# Reshaping a minibinder for a DksA/TraR zinc finger protein

We began with an 81-residue minibinder, a strand-and-helix fold that had no convincing modelled position on its target, a DksA/TraR C4-type zinc finger domain-containing protein from Aquabacterium sp. Every structure and binding change you will meet was computed, and none was observed experimentally.

The target: MTQLKQPAVAPPMVRGVKKPDGRRPMSIRNDTTQAGMQAARQALLNQRADLALEILSLRERLSQAAQGMPEATSGGSASAALGAEEDDCVSRLQHAQAELEAVLAALQRQDDGCWGECTLCGEAIAAARLQAMPSAALCLACQQDIERRGQRPA

The starting binder: SLAGINLDALQKVYSDPERGIDYYLGAERISDKTARAHLFEEKDGKLTLTDKTYEFSIEFLKEIMRNPEAVIYSIIKDELQ

Co-folded model of the target and the binder:
């Protein structure tokens, strides 16, 4: 995903102000398409704020754990219990950060007019999938292909 | 009035302008050093407690409550990098 964040971002060239989604016909702007997009955007914005608060909380808990012992005592041997809690916070933080990145990318795709298109194959993502997961970047088939390739060597 | 939350000290943390909802945090002290922040929704002047909570140190929560939108926005900006 790094190619989307660097100075070579697509320049803001004029490319069809009336239809930023280059794949869709002009007649797609009926109530069904707009209502689904509006509902998804609200869900994404709520997720964005919630994930930001969760990341803040997890970062704070990790910062406190990384400073080590409470100031009142140093005689404990809580190494295994502390390590397990830190590992849990790191795992949750990584997951929340990945989710927030997916949410931010989906919001960017809405701004760019390509939300709802599979980023691997270009086909439309099913409306039910977008309703359940507004941040989805892949159609179900492409998602399953990636999961199969990650699970088995052949 | 819930679980010792000071409702007069709620602080707005973000909003959903498309739904017309503002979100607030209210703090509940759980120890000498930690607090639990409870998320509230306000819509049409009606405040409703959600079941979302976050745990912070009291010192960090004071910074969030002083300027919560700026702190949340900085996380969002960091993740956009």
């Amino acid at each position: 995903m790094t190619q989307l964040k660097q100075p070579a971002v697509a320049p803001p060239m004029v490319r069809g102000v009336k239809k930023p989604d280059g794949r869709r016909p002009m007649s797609i702007r009926n109530d069904t398409t707009q209502a689904g997009m509006q509902a998804a955007r609200q869900a994404l914005l709520n997720q964005r704020a919630d994930l930001a608060l969760e990341i803040l909380s997890l970062r704070e808990r990790l910062s406190q754990a990384a400073q080590g012992m409470p100031e009142a005592t140093s005689g404990g041997s809580a190494s295994a219990a502390l390590g397990a809690e830190e590992d849990d916070c790191v795992s949750r933080l990584q997951h929340a950060q990945a989710e927030l990145e997916a949410v931010l990318a989906a919001l960017q795709r809405q701004d760019d007019g390509c939300w709802g298109e599979c980023t691997l194959c270009g086909e439309a993502i099913a409306a039910a999938r977008l309703q359940a997961m507004p941040s989805a970047a892949l159609c179900l088939a492409c998602q399953q292909d990636i999961e199969r390739r990650g699970q088995r060597p052949a | 009035s819930l679980a010792g939350i000071n409702l007069d000290a709620l602080q707005k943390v973000y909003s959903d302008p498309e739904r017309g909802i503002d979100y607030y945090l209210g703090a509940e002290r759980i120890s000498d050093k930690t607090a639990r922040a409870h998320l509230f929704e306000e819509k049409d002047g009606k405040l409703t407690l959600t079941d979302k909570t976050y745990e912070f140190s009291i010192e960090f929560l004071k910074e969030i409550m002083r300027n919560p939108e700026a702190v949340i926005y900085s996380i969002i900006k960091d993740e956009l990098q």

Each round altered the binder, building on the best design so far, the current lead.

## Round 1: Y73E + I75E

One would expect the Y73E + I75E variant to bind far more tightly than the start. A pose emerged, with both glutamates on the binder's second helix. E73 formed a salt bridge with the target's R48, while E75 paired with its R59 and lay against A52, I55 and L56. Complementary charges plausibly fixed the helix in place. This became the current lead.

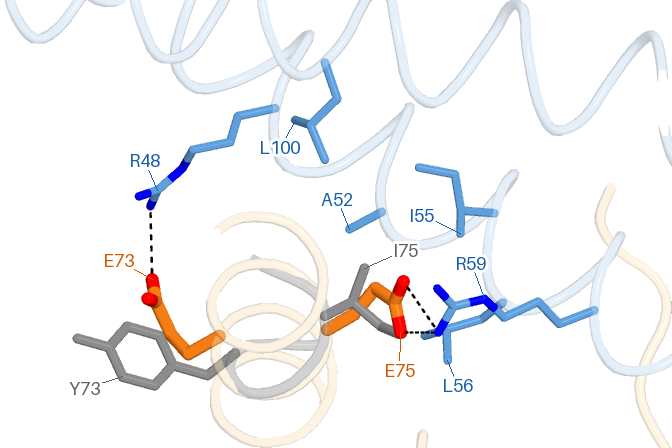
I75E and Y73E with target R48, A52, I55, L56 and R59; old side chains are gray, new ones orange and target residues blue. Throughout, dashed lines are the polar contacts of just the one model drawn; the text goes by what most predictions agree on, which may be fewer bonds.

## Round 2: E55D + I76L

For E55D + I76L, the prediction was strongly unfavorable. The binder lost its defined position. In the lead, E55 on strand 5 had hydrogen-bonded through its backbone to the target's S57, and helical I76 had nestled against target R48, A52 and L104. Side-chain shape may matter there, though either change could have been responsible.

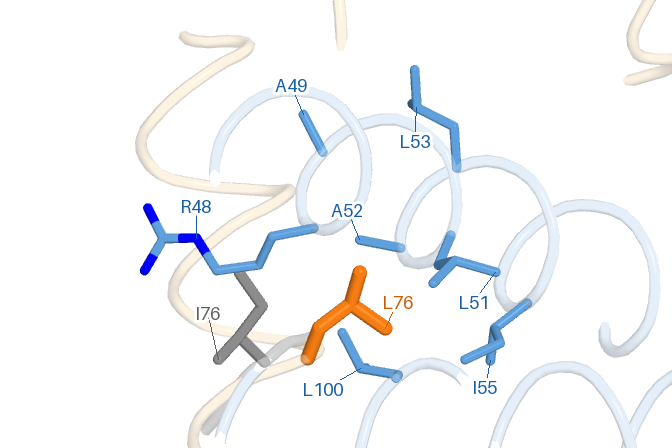
I76L laid onto the earlier pose, near target R48 and A52.

## Round 3: K52N + Y54L

With K52N + Y54L present, predicted binding appeared greatly diminished. Both strand 5 residues had held the target's D50, K52 by a salt bridge and Y54 by a hydrogen bond, and Y54 had also covered target L53 and E54. Removing both the charge and the hydroxyl may explain why no reliable pose remained.

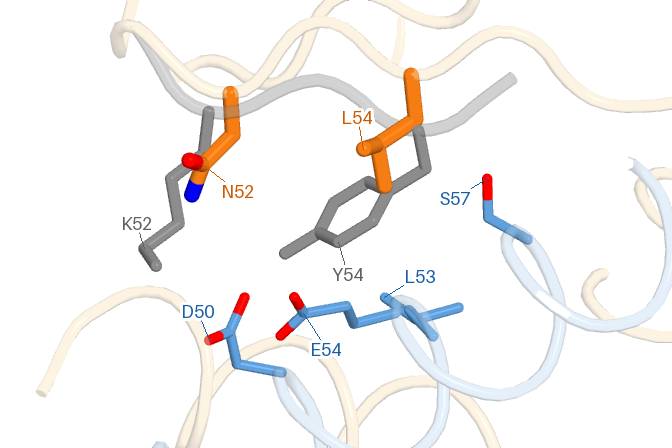
Y54L and K52N laid onto the earlier pose, near target D50, L53 and E54.

## Round 4: Y14I + E73W

We would expect Y14I + E73W to bind much more weakly than the lead. Y14, on strand 1, had rested on the target's N46 and A49, and E73 had paired with its R48. Tryptophan cannot make that salt bridge, one possible reason the placement became uncertain.

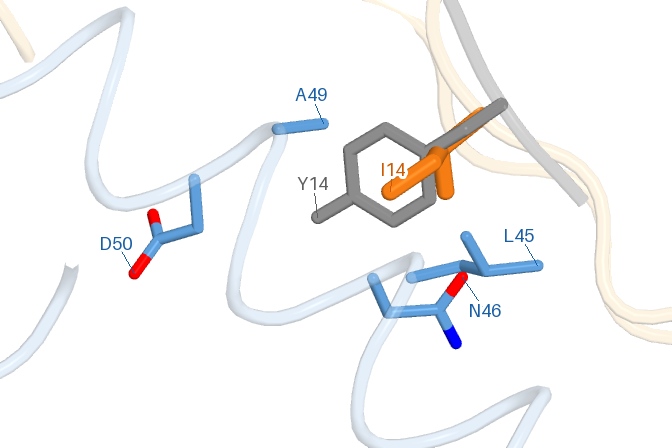
Y14I laid onto the earlier pose, near target N46 and A49.

## Round 5: F56Q + I76V

The computed verdict on F56Q + I76V was heavily unfavorable. F56, on strand 5, had lain against the target's L56 and S57. Making it polar while shortening I76 probably weakened two hydrophobic contacts at once, and the model found no trustworthy pose.

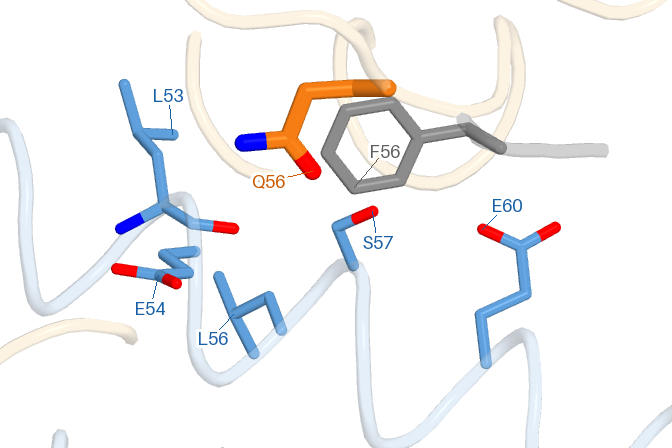
F56Q with target L56 and S57.

## Round 6: I72L + D78G

With I72L + D78G, modelled binding appeared diminished. On helix 2, I72 had touched the target's A49, A52 and L53; leucine kept only the last two. Position 78 made no lasting contact either way, but glycine can loosen a helix. Despite small gains elsewhere, the E73 salt bridge to target R48 also vanished.

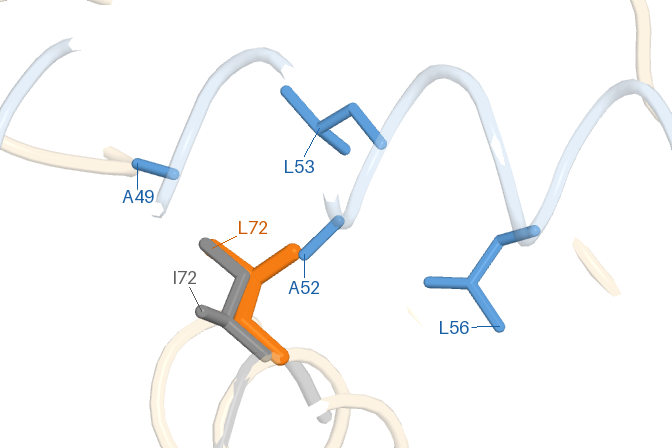
I72L with target A49, A52 and L53.

## Round 7: D16N + F60Y

One would expect far weaker binding from D16N + F60Y. No dependable pose survived. D16, on strand 1, had touched the target's Q42, and F60, on helix 1, its L56 and E60. Those contacts do not clearly explain such a loss from two conservative changes.

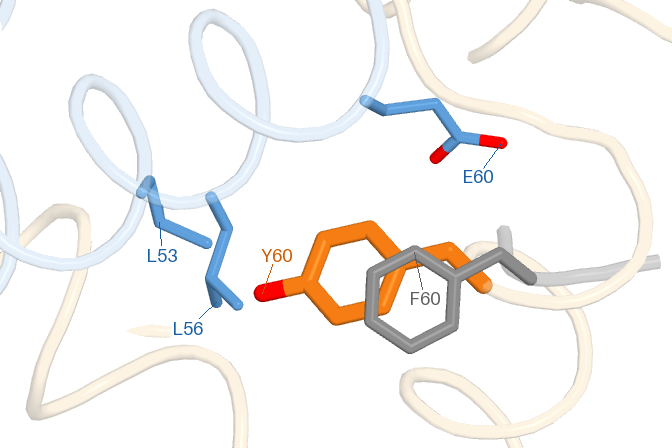
F60Y laid onto the earlier pose, near target L56 and E60.

## Round 8: I76K + E79I

I76K + E79I came out strongly unfavorable in the prediction. The binder no longer settled into place. Lysine put a positive charge where I76 had packed beside the target's R48 and L104, a likely mismatch. Further along helix 2, E79 had formed a salt bridge with target R59 and a hydrogen bond with Q97, and isoleucine could supply neither.

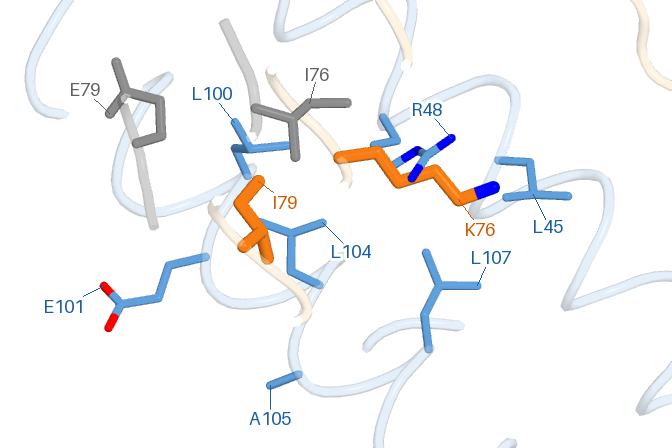
E79I and I76K laid onto the earlier pose, near target R48, L100 and L104.

## Round 9: Y14M + E79L

In the presence of Y14M + E79L, predicted binding appeared enhanced. M14 kept tyrosine's contacts with the target's N46 and A49. L79 only touched target Q97, giving up the R59 salt bridge, which was evidently dispensable here. The gain may have come indirectly: the binder's S15 backbone now hydrogen-bonded to target N46, and its K52 paired with target E54. Both changes went into the new lead.

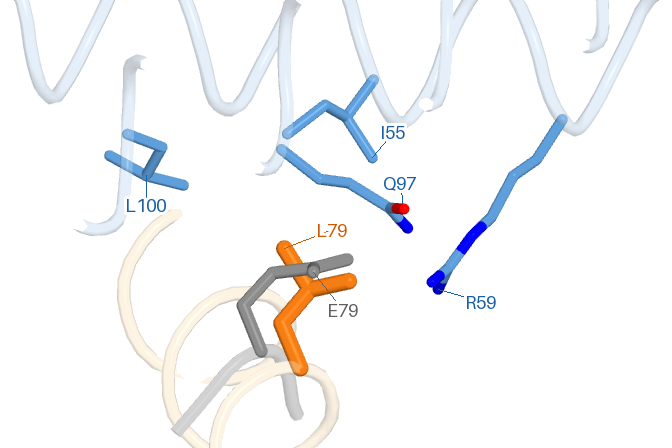
E79L with target I55, R59, Q97 and L100.

## Round 10: V13Y + K52R

We would expect V13Y + K52R to bind more weakly than this lead. On strand 1, V13 had only grazed the target's A49 and L53; tyrosine packed against both and hydrogen-bonded to the A49 backbone. R52 retained the salt bridges to target D50 and E54. But the pose shifted and S15 lost its bond to target N46, perhaps the price of added bulk.

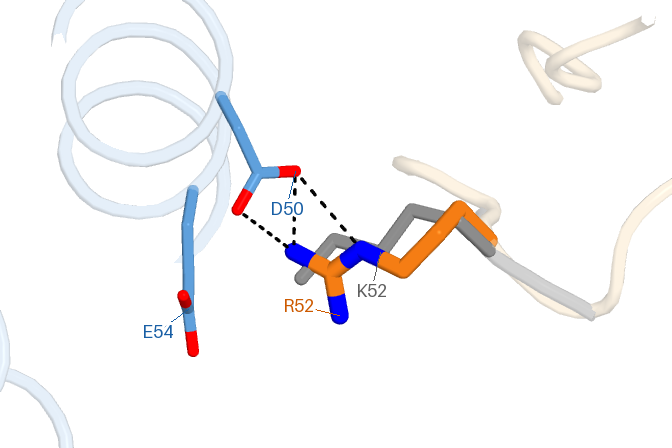
K52R with target D50 and E54.

## Round 11: Y54L + I72V

The forecast for Y54L + I72V was sharply unfavorable. Leucine could not replace tyrosine's hydrogen bond to the target's D50, and valine was shorter than I72. Both original residues had touched target L53, so thinner packing there may have helped unseat the binder.

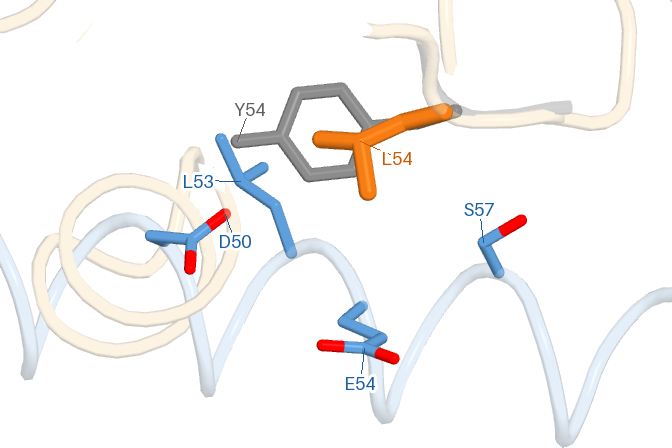
Y54L laid onto the earlier pose, near target D50, L53 and E54.

## Round 12: V13P + E55Q

With V13P + E55Q, computed binding appeared much diminished. Q55 kept the backbone bond to the target's S57, while P13 lost valine's faint touch on target A49 and L53. That hardly explains the drop. Proline, lacking a backbone NH, may have disturbed strand 1.

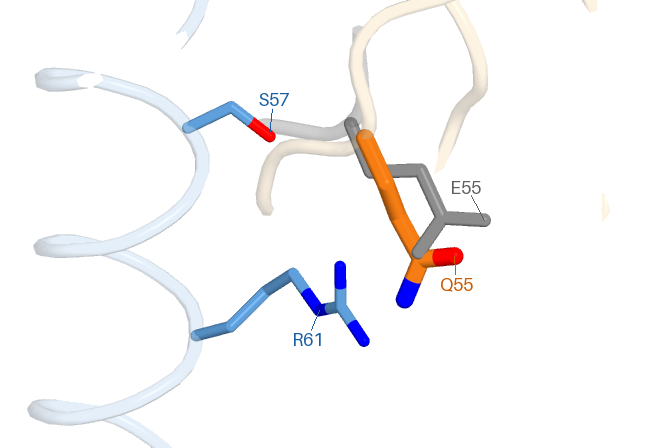
E55Q with target S57 and R61.

## Round 13: M14Y + L79K

One would expect M14Y + L79K to bind far less tightly. The restored Y14 touched the target's N46 and A49, as methionine had, but the S15 and K52 bonds gained in round 9 disappeared. K79 reached target Q97 and L100 while bringing its charge close to R59, where repulsion seems likely.

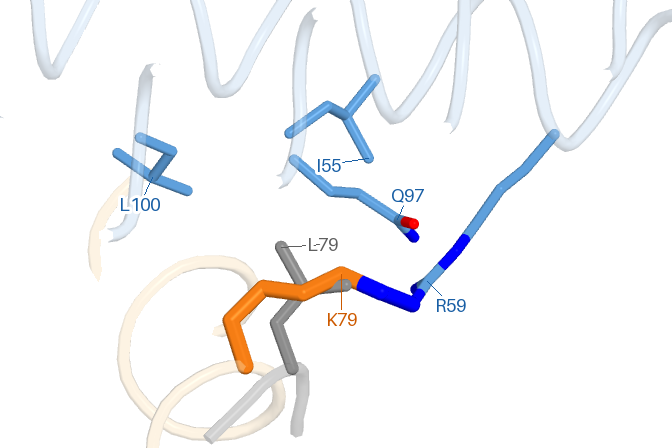
L79K with target R59, Q97 and L100.

## Round 14: L25F + I72E

L25F + I72E was predicted to be highly unfavorable. On strand 2, F25 pressed on the target's L53, which leucine had merely brushed. E72, however, abandoned target A49, A52 and L53, a nonpolar patch that presumably suits a carboxylate poorly. The binder shifted, gaining a salt bridge from E18 to target R41 but losing the S15 backbone bonds.

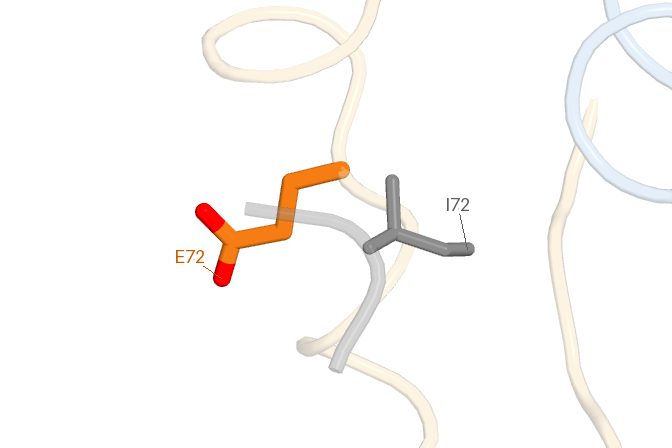
I72E with the old binder laid onto the new pose, and no target residue close enough to draw.

## Round 15: Y54K + I72V

In the presence of Y54K + I72V, modelled binding appeared severely diminished. No clear pose remained. Lysine might have paired with the target's D50 or E54, but charge apparently could not make up for losing the ring and trimming I72 beside target L53.

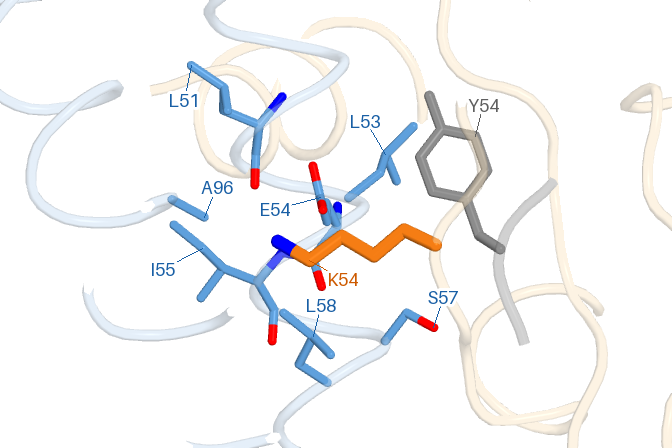
Y54K laid onto the earlier pose, near target L53, E54 and S57.

## Round 16: R19Y + A70E

We would expect R19Y + A70E to bind more tightly than the lead. Loop residue R19 had made no consistent contact. Tyrosine packed against the target's Q38, R41, Q42 and L45, hydrogen-bonding to Q42 and the Q38 backbone. Position 70, on helix 2, stayed out of contact, so the ring is the likelier contributor, though it was never tested alone.

The pose shifted too. The binder's S15 bonds were lost, but its D16 paired with target R41 and its Y23 bonded to the target's L45 backbone. We kept both changes.

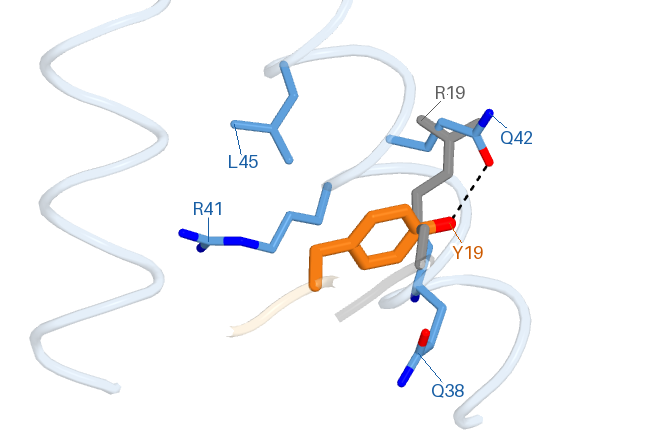
R19Y with target Q38, R41, Q42 and L45, the old binder laid onto the new pose.

## What the predictions favored

That last variant was the best overall, carrying Y14M + R19Y + A70E + Y73E + I75E + E79L. It had a confidently modelled interface and far stronger predicted binding than the start.

The final binder: SLAGINLDALQKVMSDPEYGIDYYLGAERISDKTARAHLFEEKDGKLTLTDKTYEFSIEFLKEIMRNPEEVIESEIKDLLQ

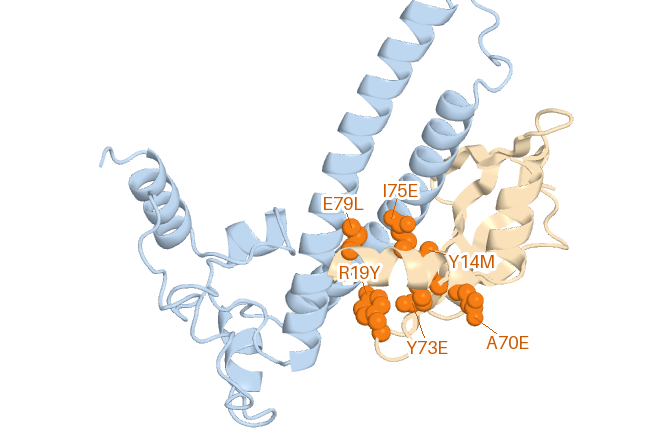
The final complex, target pale blue and binder pale orange, with side chains that differ from the start as orange spheres.

So what did this target want? Changes always came in pairs, so these preferences are inferences. The predictions favored covering its long helical face with nonpolar side chains, flanked by polar partners. Binder tyrosines at 19 and 23 supplied packing and hydrogen bonds along target Q38 to A49, and Y54 did so around target D50. Binder M14, L25, F56, F60 and V71 covered the stretch through target A49, L53 and L56, while I76, L79 and L80 met target L100 and L104.

Acidic side chains suited the target's arginines, with binder D16 at R41 and E75 at R59. The binder's E73 and I72 made no steady contact in the final pose, although every variant replacing either had fared worse.

The predictions argued against charge at binder positions 72 and 76, lysine at 79 beside target R59, and proline or extra bulk at 13. Above all, they favored keeping Y54, F56, F60 and I76, since every variant that altered one lost its defined pose.